Target, a cytochrome b5 heme-binding domain-containing protein: MADPLASPRPHLQSTKSFDPRTPVALEKPKEDPISYEELQKHDGSDPNHPVWVAVKGTIFDVSRNNAYGQGGNYHVFAGKDPSRALAMSSLKPEDCVPDWSDLEDKHKTVLDEWYTFFSKRYNIVGKVSHEAKL

Starting antibody Fv: VH: QVQLVQSGAEVKKPGASVKVSCKAFGYTSLIFFIHWVRQAPGQGLEWVGWIDMMAGITRYAQKFQGRVTMTRDTSISTAYMELSRLRSDDTAVYYCARSDLDVDDLGLDYWGQGTMVTVSS VL: DIQMTQSPSSVSASVGDRVTIACQASQSVSSYLNWYQQRPGKAPQLLIYKASNLQSGVPSRFSGSGSGTDFTLTINSLQPEDFATYYCQQVYSYSMTFGGGTKLEIK

The predicted pose of the binder on its target:
Amino acid sequence: MADPLASPRPHLQSTKSFDPRTPVALEKPKEDPISYEELQKHDGSDPNHPVWVAVKGTIFDVSRNNAYGQGGNYHVFAGKDPSRALAMSSLKPEDCVPDWSDLEDKHKTVLDEWYTFFSKRYNIVGKVSHEAKL
Amino acid sequence: QVQLVQSGAEVKKPGASVKVSCKAFGYTSLIFFIHWVRQAPGQGLEWVGWIDMMAGITRYAQKFQGRVTMTRDTSISTAYMELSRLRSDDTAVYYCARSDLDVDDLGLDYWGQGTMVTVSS
Amino acid sequence: DIQMTQSPSSVSASVGDRVTIACQASQSVSSYLNWYQQRPGKAPQLLIYKASNLQSGVPSRFSGSGSGTDFTLTINSLQPEDFATYYCQQVYSYSMTFGGGTKLEIK
């Protein structure tokens, strides 16, 4: 008899390897411009605010994952655009900045994988605005 | 495709240490946990601990505190489990297994082939 | 630590039978309970996650139910490949205890 559980190979193709096990019902992505100041209010310190993380300038609502909340392993990313840190696989606060343009291609590939991972799991709230005073 | 490949069988004397490796294929990023689970001959599964592959943060079962160390090398996507002061009752197959970083079900959806560690005088 | 008790420890059944395996937690684990199948000489494989959800590739004759402290794995219309050992695991706490296992043998 064939063993339907004998092989771990029924996993998805490379982009599908980031698919969540339980499908997530995602809302239509929002494109609202959001200032860095507003993003920073969503760092998990106020329980009345959802927790946000930006990746490549796109803001995701990560509230369902306790890793980004108070005491979580990735709390350093909350309320920030830590694209550089994600690209470098770093948890250093000084790396939690948006600019990744000078990084090697292998790091840019890692960042794109994080973006794909987020986009399959979290609602998009908006985009970080370069007009810092809006 | 995700695949976990473990180092080969080990034969050790009591009092020695063993270090088992688990190399993850199919990702360039480290968006997952590696768990270690052991099984003594004829016995059930026993959770040893986990490591967050990106953060390097670990959790160990109380039974193994002080004897187990879990590490990883991010450059080669490899997790390690080191168990010290080995005893005969540490004889078991040691598995590594993966769970997704951001889901709260912590299902171990990919397993290594297992590494037999035999502790005998 | 949360103790997980499986019953029965073994069961003999025939192809085509309906088999039910129980798992009881020493305290509530909500729905944070997974089921694994292990065939002799093989690594375990995820069968059910979060009490009732089938892992991709798992036949629909498997089902899971329960929440809190009492959980059940059911196999409808047992097939020859289903003779294996089954484990529950709570993932509610950071100390992720397995049940003692239930060996399903062919009658």

The site combined an aromatic patch (Tyr74, Phe77, Trp114, Phe117), bordered by Asn73, Leu91 and Glu113, with the basic residues Arg21, Arg64 and Arg121. The VH loops covered the patch, CDR-H3 aspartates met the arginines, and VL lay against Arg21 and Thr22. Binder residues are labelled VH or VL, and unlabelled residues belong to the target. Numbering is sequential along each chain. All structures and binding changes were predicted computationally, not measured.

The first design, VH p.Asp52Ser, p.Leu101Ile and p.Gly107Glu, showed a loss in predicted affinity. VH Asp52 had hydrogen-bonded to Asn73 and Tyr74, VH Leu101 had rested against Tyr74 and Trp114, and the VH Gly107 backbone had bonded to Arg21. A shorter or differently branched side chain may have fitted poorly around Tyr74, but the complex was too uncertain to tell. The starting Fv remained the working design.

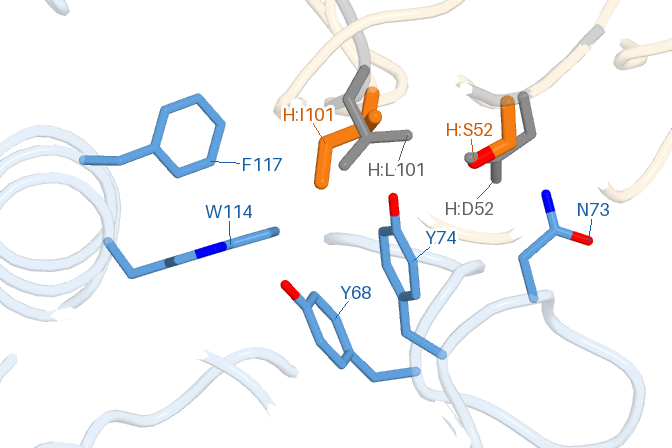
VH p.Leu101Ile and p.Asp52Ser near Asn73, Tyr74 and Trp114, with old side chains gray, new ones orange and target residues blue. Dashes in these pictures mark polar contacts in a single prediction; some don't hold up in repeat predictions, and the text doesn't count them.

With VH p.Ile31Trp, p.Met54Tyr and p.Asp102Trp, the modelled grip was far looser than before, and no reliable placement emerged. VH Ile31 and Met54 had already been touching the aromatic patch, so bulky rings may have crowded it. Tryptophan also could not reproduce the salt bridges from VH Asp102 to Arg64 and Arg121.

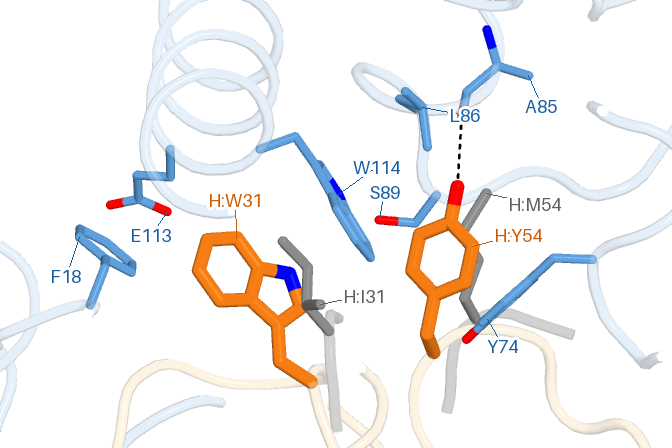
VH p.Met54Tyr and p.Ile31Trp with target Tyr74, Ser89, Glu113 and Trp114.

Given VH p.Asp109Gly and p.Tyr110Trp, the Fv was expected to bind about as strongly as before. The VH Asp109 salt bridge to Arg21 disappeared, and neither ring at VH 110 engaged the target steadily. As the Fv shifted, VH Asp100 lost its bridge to Arg121, while VH Asp104 gained one to Arg64, perhaps in compensation. Neither replacement was kept.

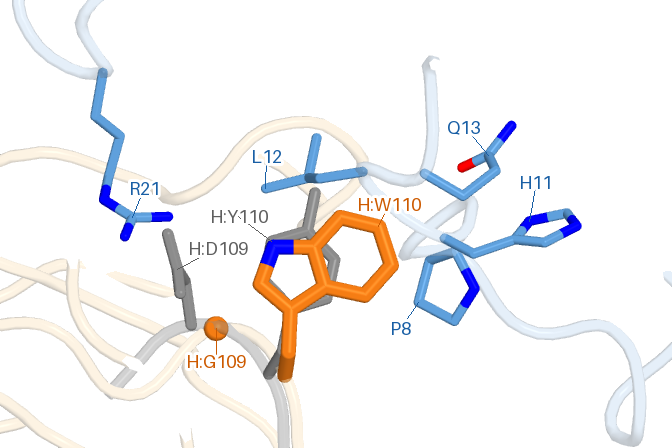
VH p.Tyr110Trp and p.Asp109Gly with target His11, Leu12 and Arg21.

Predicted binding after VH p.Ser29Lys, p.Leu101Phe and p.Asp105Asn was far worse than that of the working design. The replacements removed a small hydrogen-bonding partner of Glu113, enlarged the residue facing Tyr74 and Trp114, and neutralized a charge paired with Arg21. Without a dependable structure, the loss could not be assigned to any one of them.

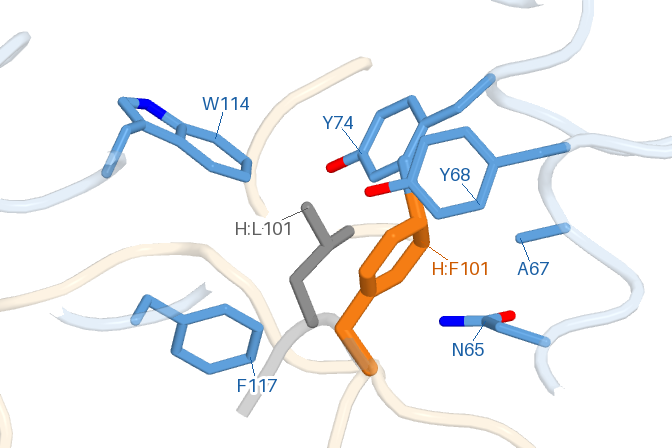
VH p.Leu101Phe among target Tyr68, Tyr74, Trp114 and Phe117.

VH p.Asp109Phe produced essentially no change in computed affinity and was set aside. In a shifted complex, the ring lay against Arg21 in place of the salt bridge, and VL Tyr49 lost its hydrogen bond to Thr22. Together with the glycine result, this suggested that the charge at VH 109 was dispensable.

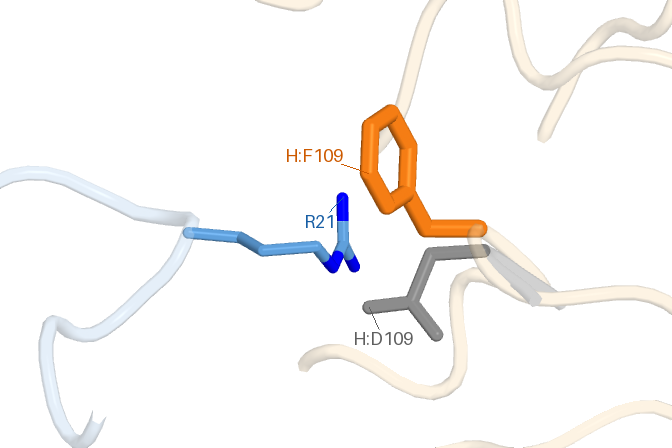
VH p.Asp109Phe beside target Arg21.

The design carrying VH p.Ser29Asp and p.Leu101Tyr had a far looser predicted grip and could not be positioned with confidence. Aspartate may have been repelled by Glu113, the serine's former partner, and the tyrosine hydroxyl may have been costly to bury in the aromatic patch. The two effects were not separated.

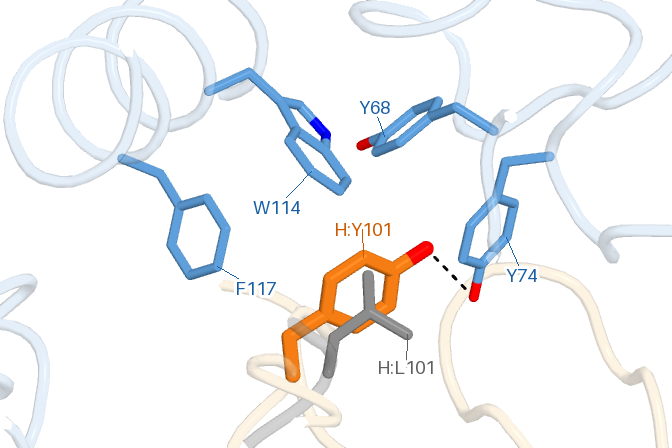
VH p.Leu101Tyr among target Tyr68, Tyr74, Trp114 and Phe117.

With VH p.Ser29Gly, the Fv was predicted to bind about as strongly as the working design. Glycine gave up the side-chain hydrogen bond to Glu113 but retained the backbone one, and VH Ile31 settled against that glutamate. The hydroxyl thus appeared inessential, though serine stayed in the sequence.

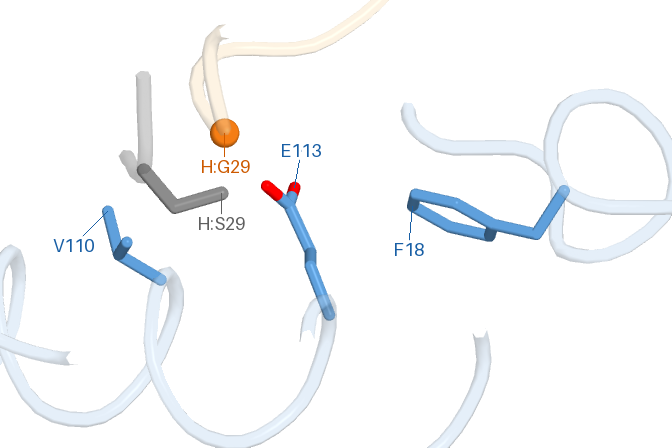
VH p.Ser29Gly with target Phe18, Val110 and Glu113.

Modelled binding after VH p.Asp52Thr was far worse than that of the working design, with no trustworthy complex to inspect. This lone replacement pointed to the importance of the aspartate's hydrogen bonds to Asn73 and Tyr74. Threonine, like the serine tried earlier, probably lacked the reach and acceptor strength of a carboxylate.

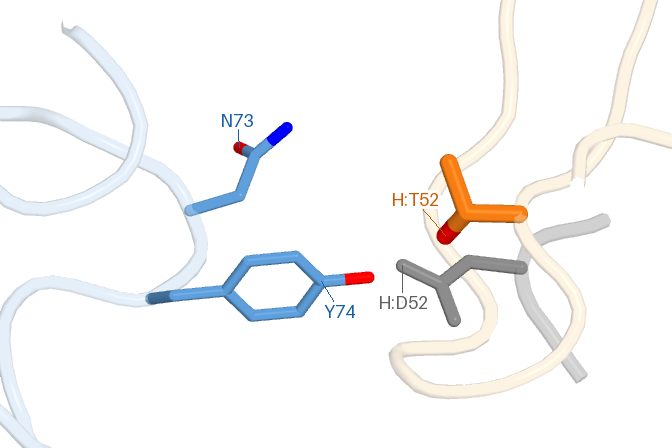
VH p.Asp52Thr beside target Asn73 and Tyr74.

VH p.Ala55Phe with p.Ile57Val, both in CDR-H2, gave a large gain in predicted affinity. Alanine had reached only Leu91, whereas phenylalanine nestled among Tyr74, Phe77, Ser89, Ser90, Leu91 and Trp114. Valine merely grazed Leu91 and the isoleucine's former partner, Asn73. The Fv shifted, with VH Arg59 gaining a hydrogen bond to Asn73 and VH Ser29 losing its bonds to Glu113. Filling a largely hydrophobic pocket was the likely benefit, although neither replacement was tested alone. This became the working design.

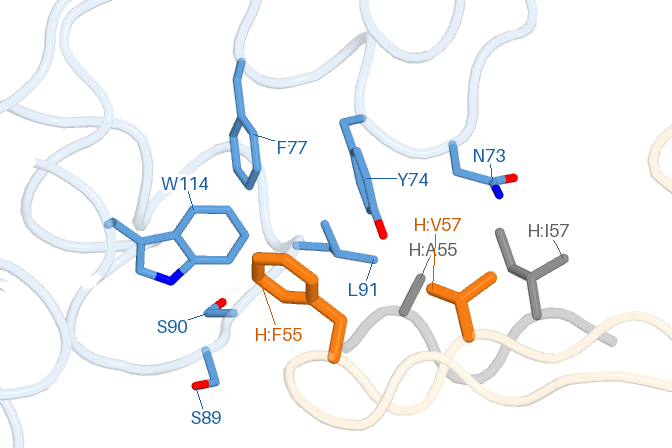
VH p.Ala55Phe and p.Ile57Val with target Asn73, Tyr74, Phe77, Leu91 and Trp114.

On that background, VH p.Leu101Phe made the computed grip tighter and was carried forward. The ring met the same Tyr74, Trp114 and Phe117 as leucine had in the working design, presumably offering them a broader, flatter surface. VH Val103 also reached Ala67. The earlier loss involving this replacement therefore probably reflected its companions or the different background.

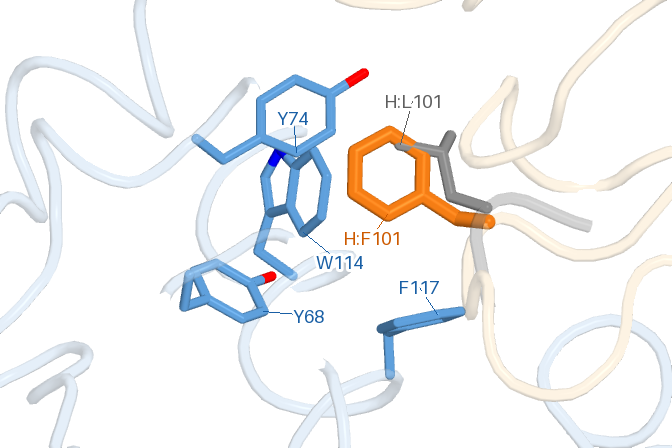
VH p.Leu101Phe with target Tyr68, Tyr74, Trp114 and Phe117.

After VH p.Gly107Ala, the Fv was expected to bind about as strongly as before. The backbone hydrogen bond to Arg21 gave way to a glancing contact, suggesting that it had contributed little. The alanine was not adopted.

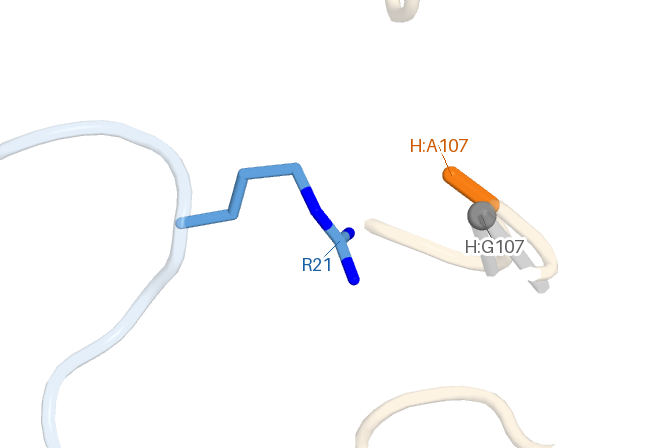
VH p.Gly107Ala beside target Arg21.

Predicted binding after VH p.Phe33Val, p.Asp104Asn and p.Gly107Asp was better than that of the working design, and all three were kept. VH Asp107 lay along Arg21 and formed a salt bridge, while VH Asp105 traded its own bridge for a hydrogen bond to that arginine's backbone. VH Asn104 likewise bonded to the Arg64 backbone in place of a salt bridge, and VH 33 lost a faint contact with Tyr74. A better-placed charge beside Arg21 was a plausible cause, but was never isolated.

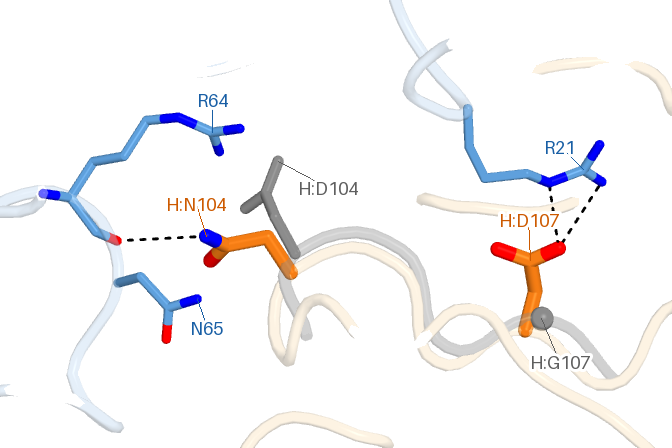
VH p.Gly107Asp and p.Asp104Asn with target Arg21, Arg64 and Asn65, the previous binder superimposed on the new pose.

With VH p.Ile31Tyr, p.Phe101Lys and p.Asp109Tyr, the modelled grip was far looser. The shifted complex did contain new hydrogen bonds, from VH Tyr31 to Glu113 and from VH Lys101 to Asn65 and Tyr74, and VH Tyr109 leaned on Arg21. However, VH 101 no longer touched Trp114, and VH Ser29 left Phe18 and Glu113. Exchanging a ring for a charge within the aromatic patch may have cost more than the polar contacts returned.

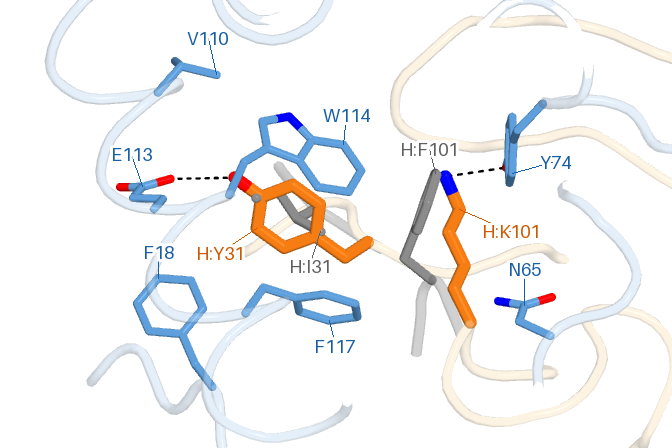
VH p.Ile31Tyr and p.Phe101Lys with target Asn65, Tyr74, Glu113, Trp114 and Phe117.

VL p.Gln55Glu, p.Val91Ile and p.Met96Leu left computed affinity about unchanged and were not retained. VL Glu55 turned a hydrogen bond with Arg21 into a salt bridge, while the two CDR-L3 positions still made no lasting target contact. Losses elsewhere, including the bridge from VH Asp102 to Arg121, may have offset any benefit.

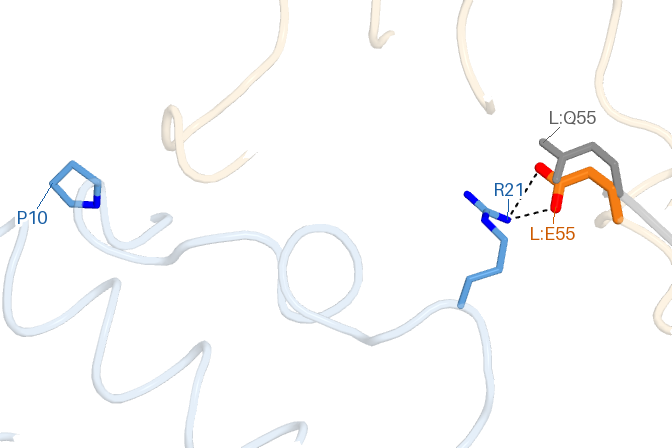
VL p.Gln55Glu with target Pro10 and Arg21.

Given VH p.Thr28Ser, the Fv was predicted to bind about as strongly as the working design, which stayed unchanged. Threonine had only brushed Glu113, and serine skimmed Ser14, Ser17 and Glu113, consistent with a peripheral position where a methyl group mattered little.

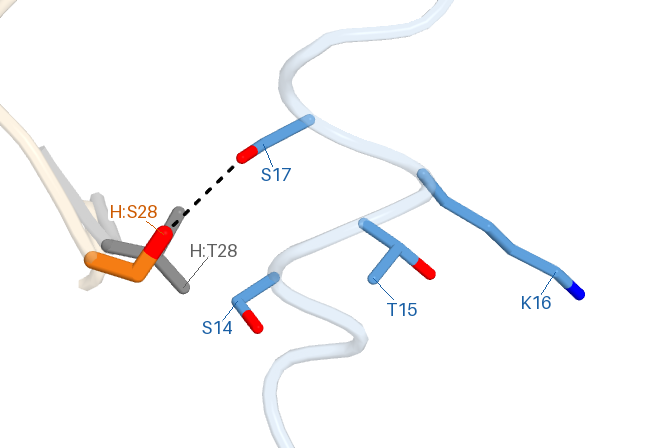
VH p.Thr28Ser with target Ser14, Thr15, Lys16 and Ser17.

The best design overall combined VH p.Phe33Val, p.Ala55Phe, p.Ile57Val, p.Leu101Phe, p.Asp104Asn and p.Gly107Asp. It had a confidently modelled interface and far better predicted binding than the starting Fv.

Final sequence: VH: QVQLVQSGAEVKKPGASVKVSCKAFGYTSLIFVIHWVRQAPGQGLEWVGWIDMMFGVTRYAQKFQGRVTMTRDTSISTAYMELSRLRSDDTAVYYCARSDFDVNDLDLDYWGQGTMVTVSS VL: DIQMTQSPSSVSASVGDRVTIACQASQSVSSYLNWYQQRPGKAPQLLIYKASNLQSGVPSRFSGSGSGTDFTLTINSLQPEDFATYYCQQVYSYSMTFGGGTKLEIK

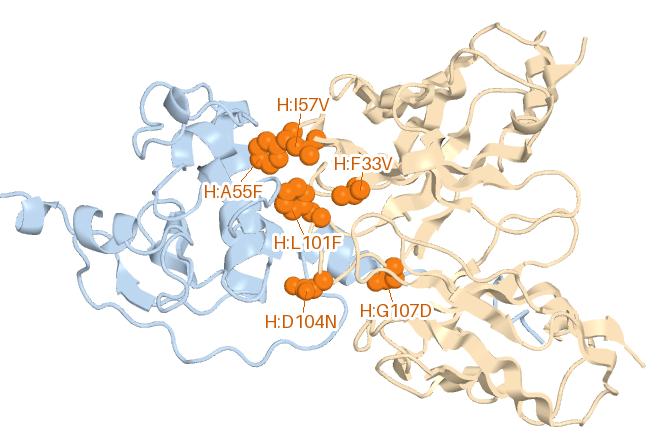
The whole final complex, with the target pale blue, the binder pale orange and side chains that differ from the start as orange spheres.

Taken together, the predictions favored hydrophobic coverage of the aromatic patch, with phenylalanines at VH 55 and 101 supported by VH Ile31 and Met54. Around that core they favored well-placed aspartates: VH Asp52 bonding to Tyr74, VH Asp100 paired with Arg121, VH Asp102 with Arg64 and Arg121, and VH Asp107 with Arg21, which VL Tyr49 and Gln55 also held. VH 28 and 109 tolerated change. The predictions disfavored a short hydroxyl side chain at VH 52. On the weaker evidence of combined replacements, they also disfavored a charge at VH 29, lysine or tyrosine at VH 101, and bulky rings at VH 31, 54 and 102.